# Tuning a nanobody against a Methanobrevibacter SDR family oxidoreductase

The target is an SDR family NAD(P)-dependent oxidoreductase from Methanobrevibacter.

Target sequence: MEKEFGTEVMYAVCDVGDYDSITAAVDKVMDAYGRIDILVNAAGMGNNKMVVDQSNEEWEKHIHIDLSGVYYMCKAVGEIMIKQEYGKIINIGSIHSRVIFPGGGISAYSSAKGGVMNLTKNLAVEWAKYNITVNAIGPAVFKTELTEESLGLPGFMDLIAAYCPAGRLGEPGELDGLAIYLASDASSFCTGQLICVDGGWTAI

Starting nanobody (both chains are numbered sequentially): QVQLVESGGGLVQVGGSLRLSCVVSGSISGRNVMGWYRQAPGKRREMVADINSRGDILYAGSVKGRFTISRDNAKKTSYLQMNNVKPEDTGVYYCRLRQRTVYWGQGTQVTVSS

Predicted starting complex, target first:
Amino acid sequence: MEKEFGTEVMYAVCDVGDYDSITAAVDKVMDAYGRIDILVNAAGMGNNKMVVDQSNEEWEKHIHIDLSGVYYMCKAVGEIMIKQEYGKIINIGSIHSRVIFPGGGISAYSSAKGGVMNLTKNLAVEWAKYNITVNAIGPAVFKTELTEESLGLPGFMDLIAAYCPAGRLGEPGELDGLAIYLASDASSFCTGQLICVDGGWTAI
Amino acid sequence: QVQLVESGGGLVQVGGSLRLSCVVSGSISGRNVMGWYRQAPGKRREMVADINSRGDILYAGSVKGRFTISRDNAKKTSYLQMNNVKPEDTGVYYCRLRQRTVYWGQGTQVTVSS
Repeated sequence: MEKEFGTEVMYAVCDVGDYDSITAAVDKVMDAYGRIDILVNAAGMGNNKMVVDQSNEEWEKHIHIDLSGVYYMCKAVGEIMIKQEYGKIINIGSIHSRVIFPGGGISAYSSAKGGVMNLTKNLAVEWAKYNITVNAIGPAVFKTELTEESLGLPGFMDLIAAYCPAGRLGEPGELDGLAIYLASDASSFCTGQLICVDGGWTAI
Repeated sequence: QVQLVESGGGLVQVGGSLRLSCVVSGSISGRNVMGWYRQAPGKRREMVADINSRGDILYAGSVKGRFTISRDNAKKTSYLQMNNVKPEDTGVYYCRLRQRTVYWGQGTQVTVSS
């Protein structure tokens, strides 16, 4: 709290599938600080069903949250960043914006992440003149609570060895440097990019 | 090159008014933002108001309704009208111009006394 004033953390409920919820959260930030310089879109949900087993409602929900939600956030915050003539937008994509998991089962997830990549490109082109950069990070498999469960599944590490040249999961913190770079003025000429942090997965 | 010169700072009583001006010398690009930032002792510099070349305005929540930013493009000047000032408005006020890069003025002291 800052010395002074310190660094404070504020909280706001934000349902990215609800534009009114988004604008309310943005308004709270603007009331406190008067500007938004960095947007990170990391909210989303996973999908693990074959198409023949997936309901249309499940499909629509994933597209709504994982694609439309990113669009809504970019729209609401981008209007502010345009007034500022400055902004850094970082969309958390996936390697599945470029490649598909062997065997499939991620149709809604991968379609949404592909859509986010093209949205990233389009916004980067539209907003470059406002000194706004829009980029995506494409993580492969990282150590998390969710992937810890997968470590116990038969054949999971064989899959990693087959498709990830580094032969391992990403460790906590191995995304941080890229996120800091993309959020800083050091990245002022980097826009419209998907940068994968994937141990070489998408290079093969 | 580009220089920014502030004027109008000084001592003002609580509830009073003060008008700051910032004149830009040098080239101004077509897309730019003129603004005012302030820094109290021991605190970080904070945004007060921005106005871009199209006339869009942003205010910090702490000054909204009390302060008004405007600009005169022909004179390359921005103005900050400070009304109903409070003790927490005390600080050094910096003029800011963002175009390709950011330019700052040297600052002008505003002191709100009771």

All structures and binding effects here are computed predictions, not measurements.

## 1. Arg31→Lys

Arg31→Lys is predicted to bind far worse than the starting design, our first reference. In CDR1, Arg31 rests against target Lys129 and Tyr130, despite sharing Lys129's charge. The mutant has no reliable pose. Lysine keeps the charge, so arginine's reach or flat guanidinium may be what matters.

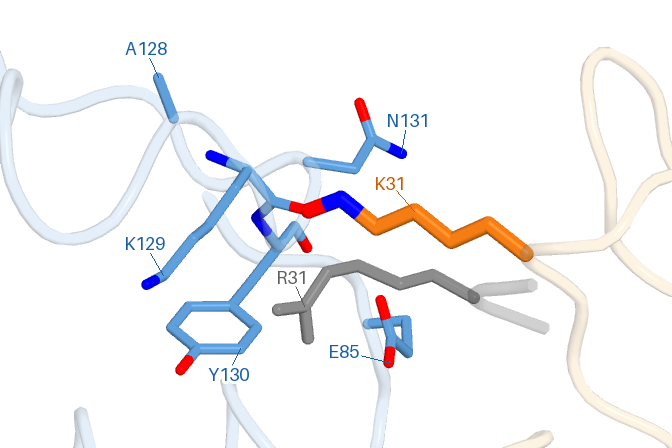
Arg31→Lys near target Glu85, Lys129 and Tyr130, with the old side chain gray, the new one orange and target residues blue. Each close-up shows one of several predicted models, with close polar atoms joined by dashes; a bond that most other predictions lack is treated as absent in the text.

## 2. Tyr59→Gln + Arg96→Tyr

Tyr59→Gln + Arg96→Tyr is predicted to improve binding and becomes the reference. Arg96 in CDR3 sat near the like charge of target Arg35, whereas Tyr96 hydrogen-bonds to it. In CDR2, Tyr59 grazed target Gly34, and Gln59 grazes Met30 too. Nanobody Arg44 also gains a salt bridge to target Glu8. Relieved repulsion is a plausible cause, but this mutant cannot separate the changes.

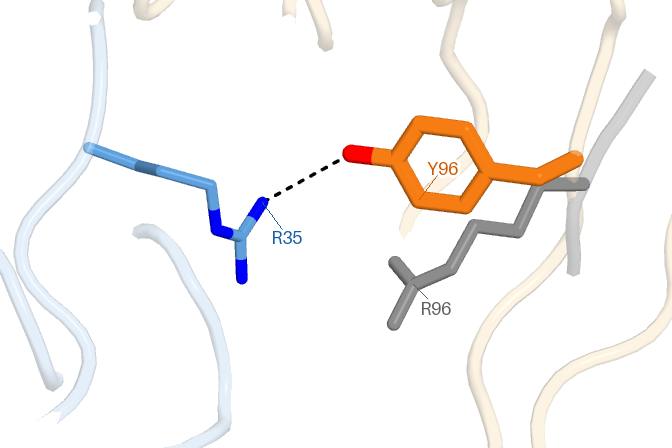
Arg96→Tyr beside target Arg35.

## 3. Tyr96→Ser + Arg98→Tyr

Tyr96→Ser + Arg98→Tyr is expected to reduce affinity sharply. No dependable pose remains. Serine is probably too short for Tyr96's hydrogen bond to target Arg35, and tyrosine may not reproduce the way Arg98, also in CDR3, lies against target Tyr86. Either could be responsible.

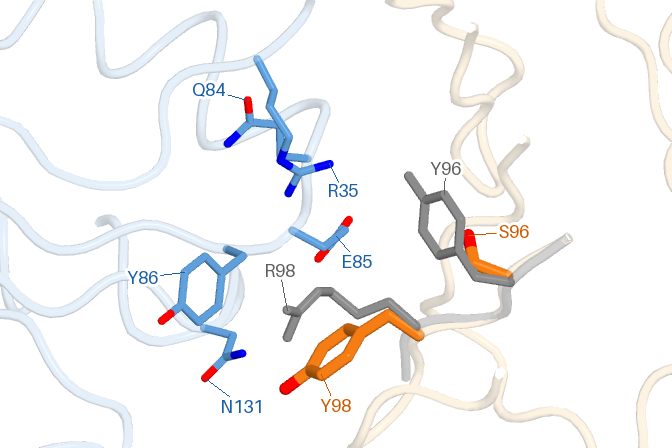
Tyr96→Ser + Arg98→Tyr overlaid on the reference pose, near target Arg35, Glu85 and Tyr86.

## 4. Asp50→Ile

With Asp50→Ile, the nanobody is predicted to bind better, and this change is kept. The CDR2 aspartate formed a salt bridge with target Arg35, while isoleucine packs against target Gln84. Nanobody Arg98 also stops crowding Arg35's charge. Burying a carboxylate means stripping away its water, which may have cost more than the bridge repaid.

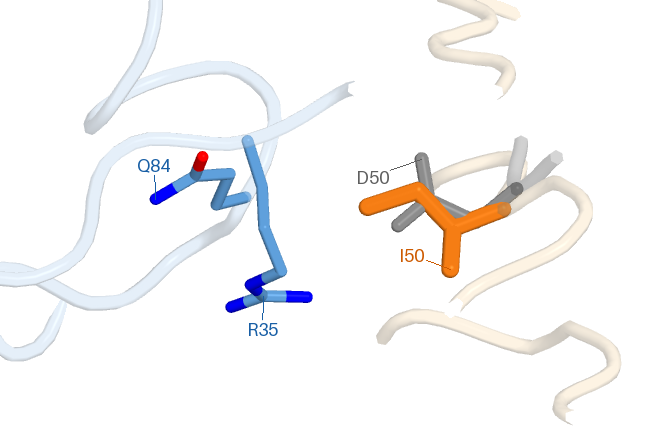
Asp50→Ile with target Arg35 and Gln84.

## 5. Asp56→Glu

Asp56→Glu leaves predicted binding about the same and is not kept. Both acids at this CDR2 position lean on Lys83 in a target helix, so the extra methylene seems to add nothing.

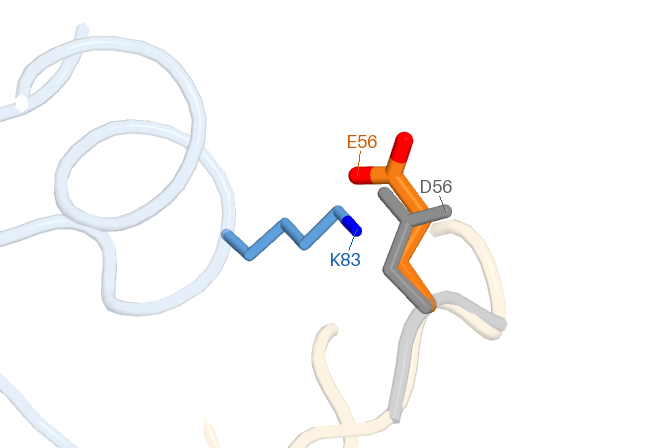
Asp56→Glu beside target Lys83.

## 6. Arg98→Pro

Arg98→Pro is predicted to impair binding. Arginine lay against Tyr86 in a target loop, but proline makes no lasting contact and may also constrain CDR3. Nanobody Tyr96 regains its hydrogen bond to target Arg35, which apparently does not compensate.

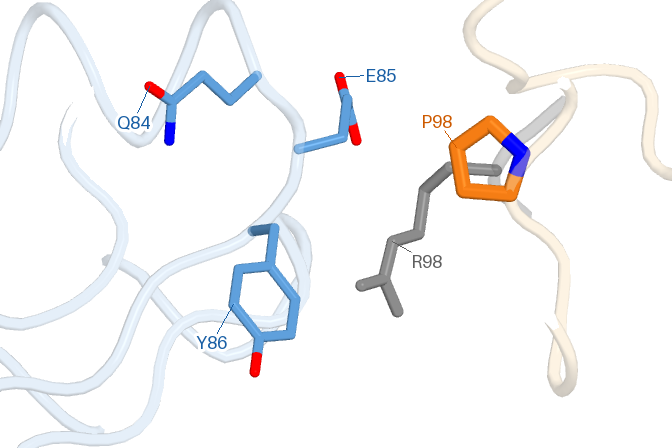
Arg98→Pro near target Gln84, Glu85 and Tyr86.

## 7. Val33→Ala

Val33→Ala is expected to enhance affinity, making it the new reference. The CDR1 valine pressed on target Glu85, while alanine only brushes Gln84 and Glu85. Nanobody Arg98 now packs against Glu85, although Arg31 loses a salt bridge to it. The smaller side chain may let the surrounding loops settle more comfortably.

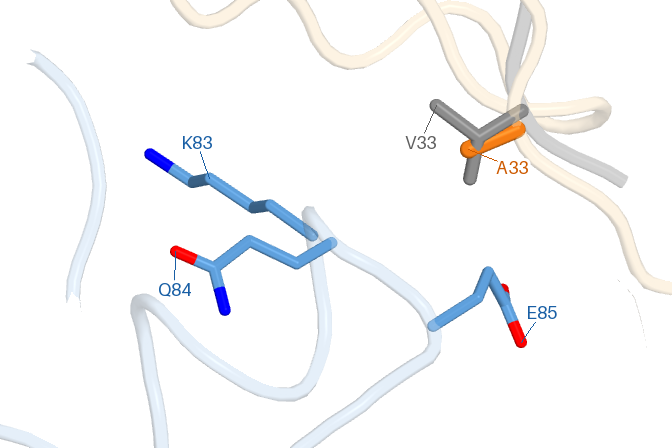
Val33→Ala near target Lys83, Gln84 and Glu85.

## 8. Asp56→Arg

The Asp56→Arg mutant is predicted to bind much worse. The contact with target Lys83 gives way to an uncertain pose. Since glutamate was tolerated, the likely problem is a positive charge facing the lysine, though bulk could contribute.

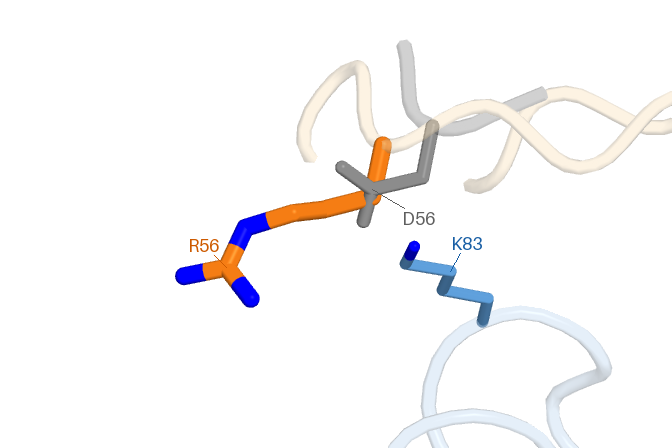
Asp56→Arg beside target Lys83.

## 9. Arg54→Gly + Leu58→Ile

Together, Arg54→Gly + Leu58→Ile are predicted to impair binding severely. Both lie in CDR2. Arg54 hydrogen-bonded to the target's Ile82 backbone, formed a salt bridge with Glu85 and touched Tyr130, and glycine does none of this. Ile58 keeps leucine's contacts with target Met30 and Lys83 but loses Gln84.

Nanobody Met47, Ile50 and Arg98 lose packing too. Glycine's flexibility or isoleucine's branching could have shifted the interface, but neither is tested alone.

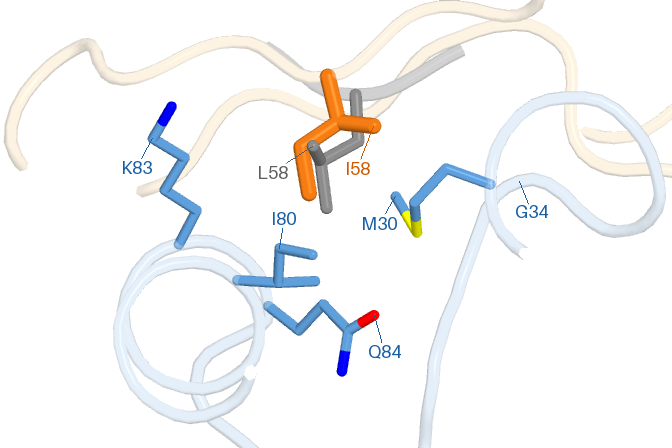
Leu58→Ile near target Met30, Lys83 and Gln84.

## 10. Tyr96→Lys + Arg98→Glu

Tyr96→Lys + Arg98→Glu is expected to reduce affinity greatly. The model finds no convincing pose. In the reference, Tyr96 only skims target Arg35, while Arg98 lies against Glu85 and Tyr86. Each change would put a like charge near the target, lysine by Arg35 and glutamate by Glu85, so both are suspect.

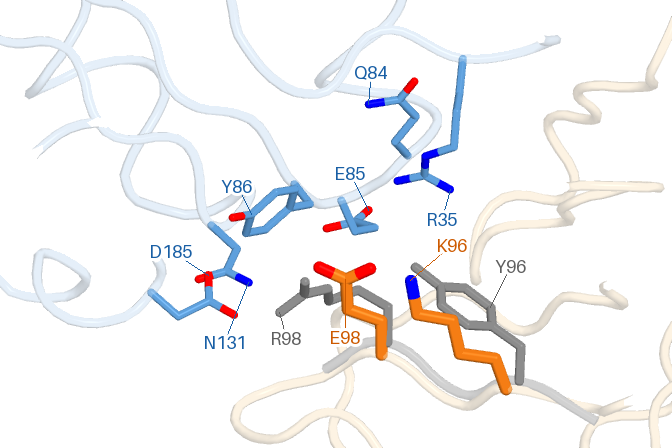
Tyr96→Lys + Arg98→Glu overlaid on the reference pose, near target Arg35, Glu85 and Tyr86.

## 11. Tyr96→Arg

Tyr96→Arg, restoring the starting residue, is predicted to bind far worse. A light touch on target Arg35 becomes a close approach of positive charges. This isolates position 96 and suggests that removing its arginine helped in mutant 2, with tyrosine valuable largely for being neutral.

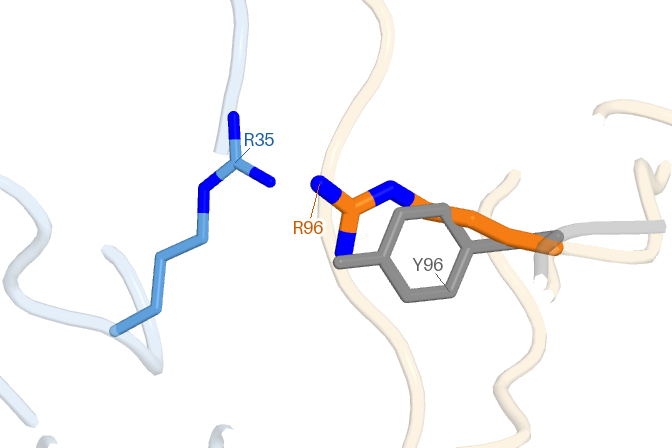
Tyr96→Arg beside target Arg35.

## 12. Arg54→Leu

Arg54→Leu makes little predicted difference to binding, so the reference stays. Leucine gives up the contacts with target Ile82, Glu85 and Tyr130, but nanobody Arg31 picks up a salt bridge to Glu85, perhaps compensating. Losing Arg54's contacts is therefore unlikely to explain mutant 9 by itself.

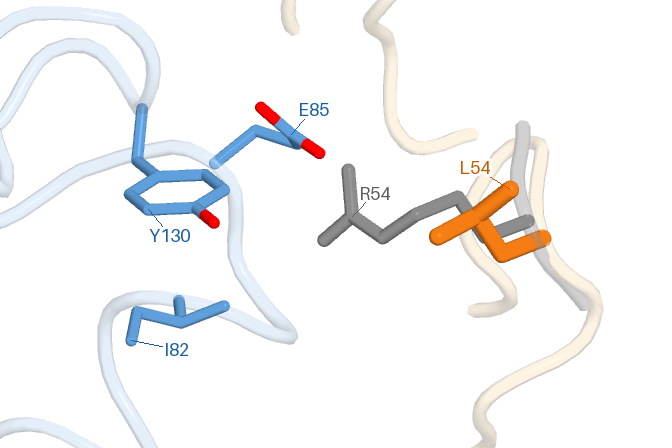
Arg54→Leu near target Ile82, Glu85 and Tyr130.

## 13. Arg98→Asn

For Arg98→Asn, the prediction is much worse binding. Where arginine packed against target Glu85 and Tyr86, asparagine merely grazes them and Asn131. Neighboring nanobody Gln99 also loses its backbone hydrogen bond to target Asn131. A short, neutral side chain seems unable to hold CDR3 in place.

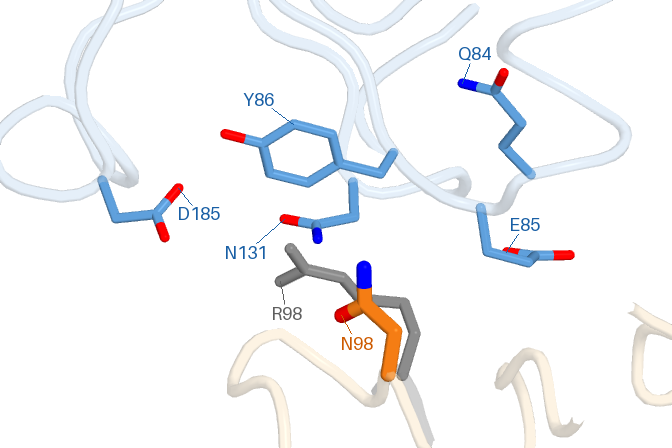
Arg98→Asn near target Glu85, Tyr86 and Asn131.

## 14. Asn32→Arg

Asn32→Arg is predicted to impair binding. The CDR1 asparagine hardly touched target Glu85, whereas arginine reaches Asn131, and nanobody Asn52 and Ser53 gain hydrogen bonds. However, nanobody Arg31 leaves target Lys129, and Arg54 releases the target's Ile82 backbone. The new contacts may come at the price of a poorer overall fit.

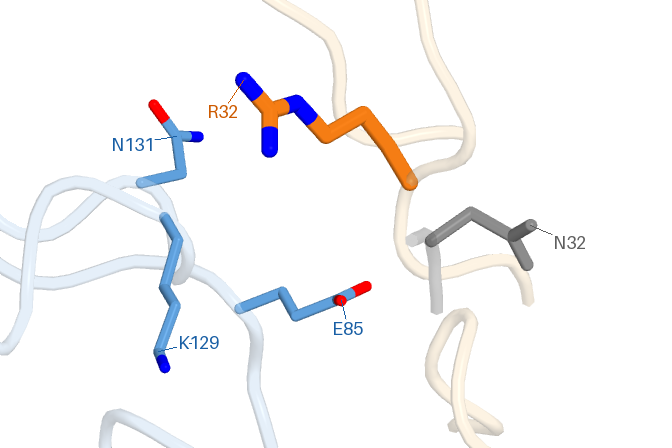
Asn32→Arg near target Glu85, Lys129 and Asn131.

## 15. Asn32→Tyr

Asn32→Tyr is expected to reduce affinity substantially. Tyrosine, like asparagine, only brushes target Glu85, so its own contacts do not explain the result. Nanobody Arg98 trades packing on Glu85 for a salt bridge to target Asp185, and Met47 leaves target Arg35 as Tyr96 hydrogen-bonds to it. Bulk at 32 may disturb the neighboring loops.

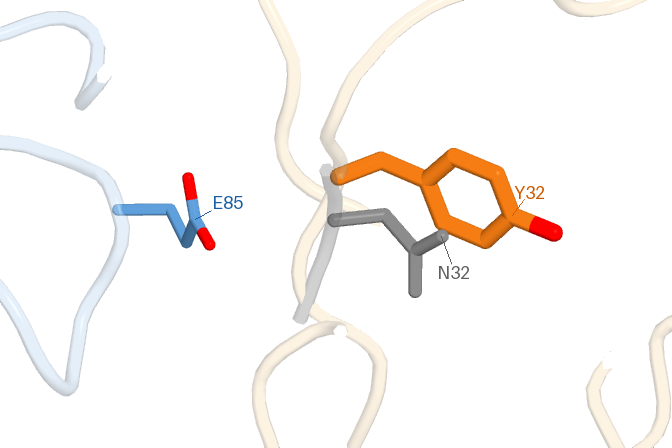
Asn32→Tyr beside target Glu85.

## 16. Arg98→Ile

Arg98→Ile is predicted to bind considerably worse. Isoleucine keeps the packing on target Tyr86 but loses Glu85, and nanobody Gln99's backbone bond to target Asn131 disappears again. Hydrophobic contact alone appears insufficient, so arginine's length and charge probably both count.

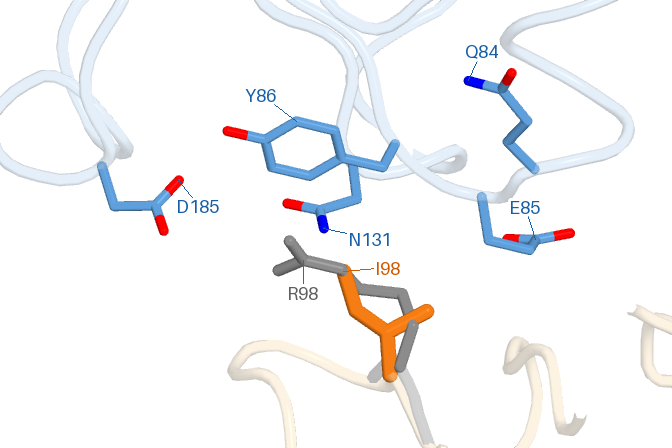
Arg98→Ile near target Glu85, Tyr86 and Asn131.

## 17. Gln99→Leu

Gln99→Leu is predicted to bind about as well as the reference and is not adopted. The backbone hydrogen bond from this CDR3 position to target Asn131 fades to a light touch, suggesting that its loss was not the main problem in mutants 13 and 16.

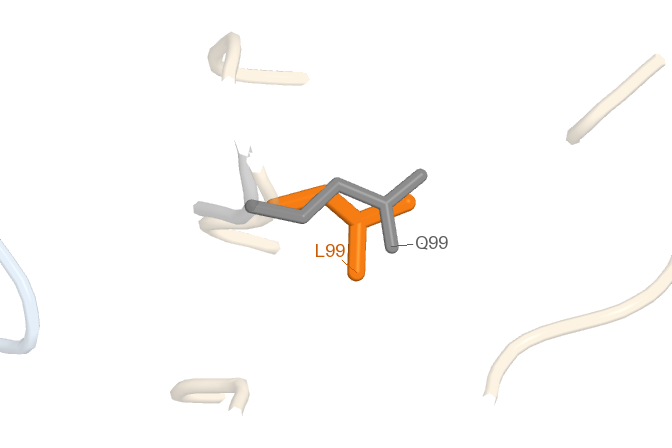
Gln99→Leu, with no target residue close enough to be drawn.

## What this target wants from a binder

The best design is mutant 7, carrying Val33→Ala + Asp50→Ile + Tyr59→Gln + Arg96→Tyr. It has a confidently modelled interface and is predicted to bind far better than the start.

Final sequence: QVQLVESGGGLVQVGGSLRLSCVVSGSISGRNAMGWYRQAPGKRREMVAIINSRGDILQAGSVKGRFTISRDNAKKTSYLQMNNVKPEDTGVYYCYLRQRTVYWGQGTQVTVSS

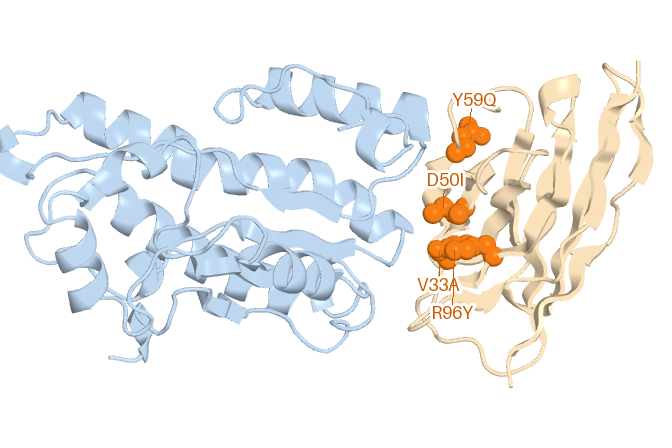
The final complex, with the target pale blue, the nanobody pale orange and side chains that differ from the start as orange spheres.

The predictions favor arginine at nanobody positions 31 and 98, against target Glu85/Lys129 and Glu85/Tyr86 respectively. Every replacement tried there is predicted to impair binding, even lysine at 31.

Around target Arg35 and Gln84, they favor neutral side chains: tyrosine at nanobody 96, isoleucine at 50 and a small alanine at 33. Framework Tyr37 hydrogen-bonds to target Arg35 and Met47 packs against it, though neither is varied.

Along the target helix ending in Lys83 and Gln84, nanobody Asn52 bonds to the backbone, Leu58 supplies packing and either acid suits position 56. Nanobody positions 54 and 99 each tolerate leucine.

The predictions argue against positive charge at nanobody 56 or 96, bulky residues at 32, and glycine at 54 combined with isoleucine at 58.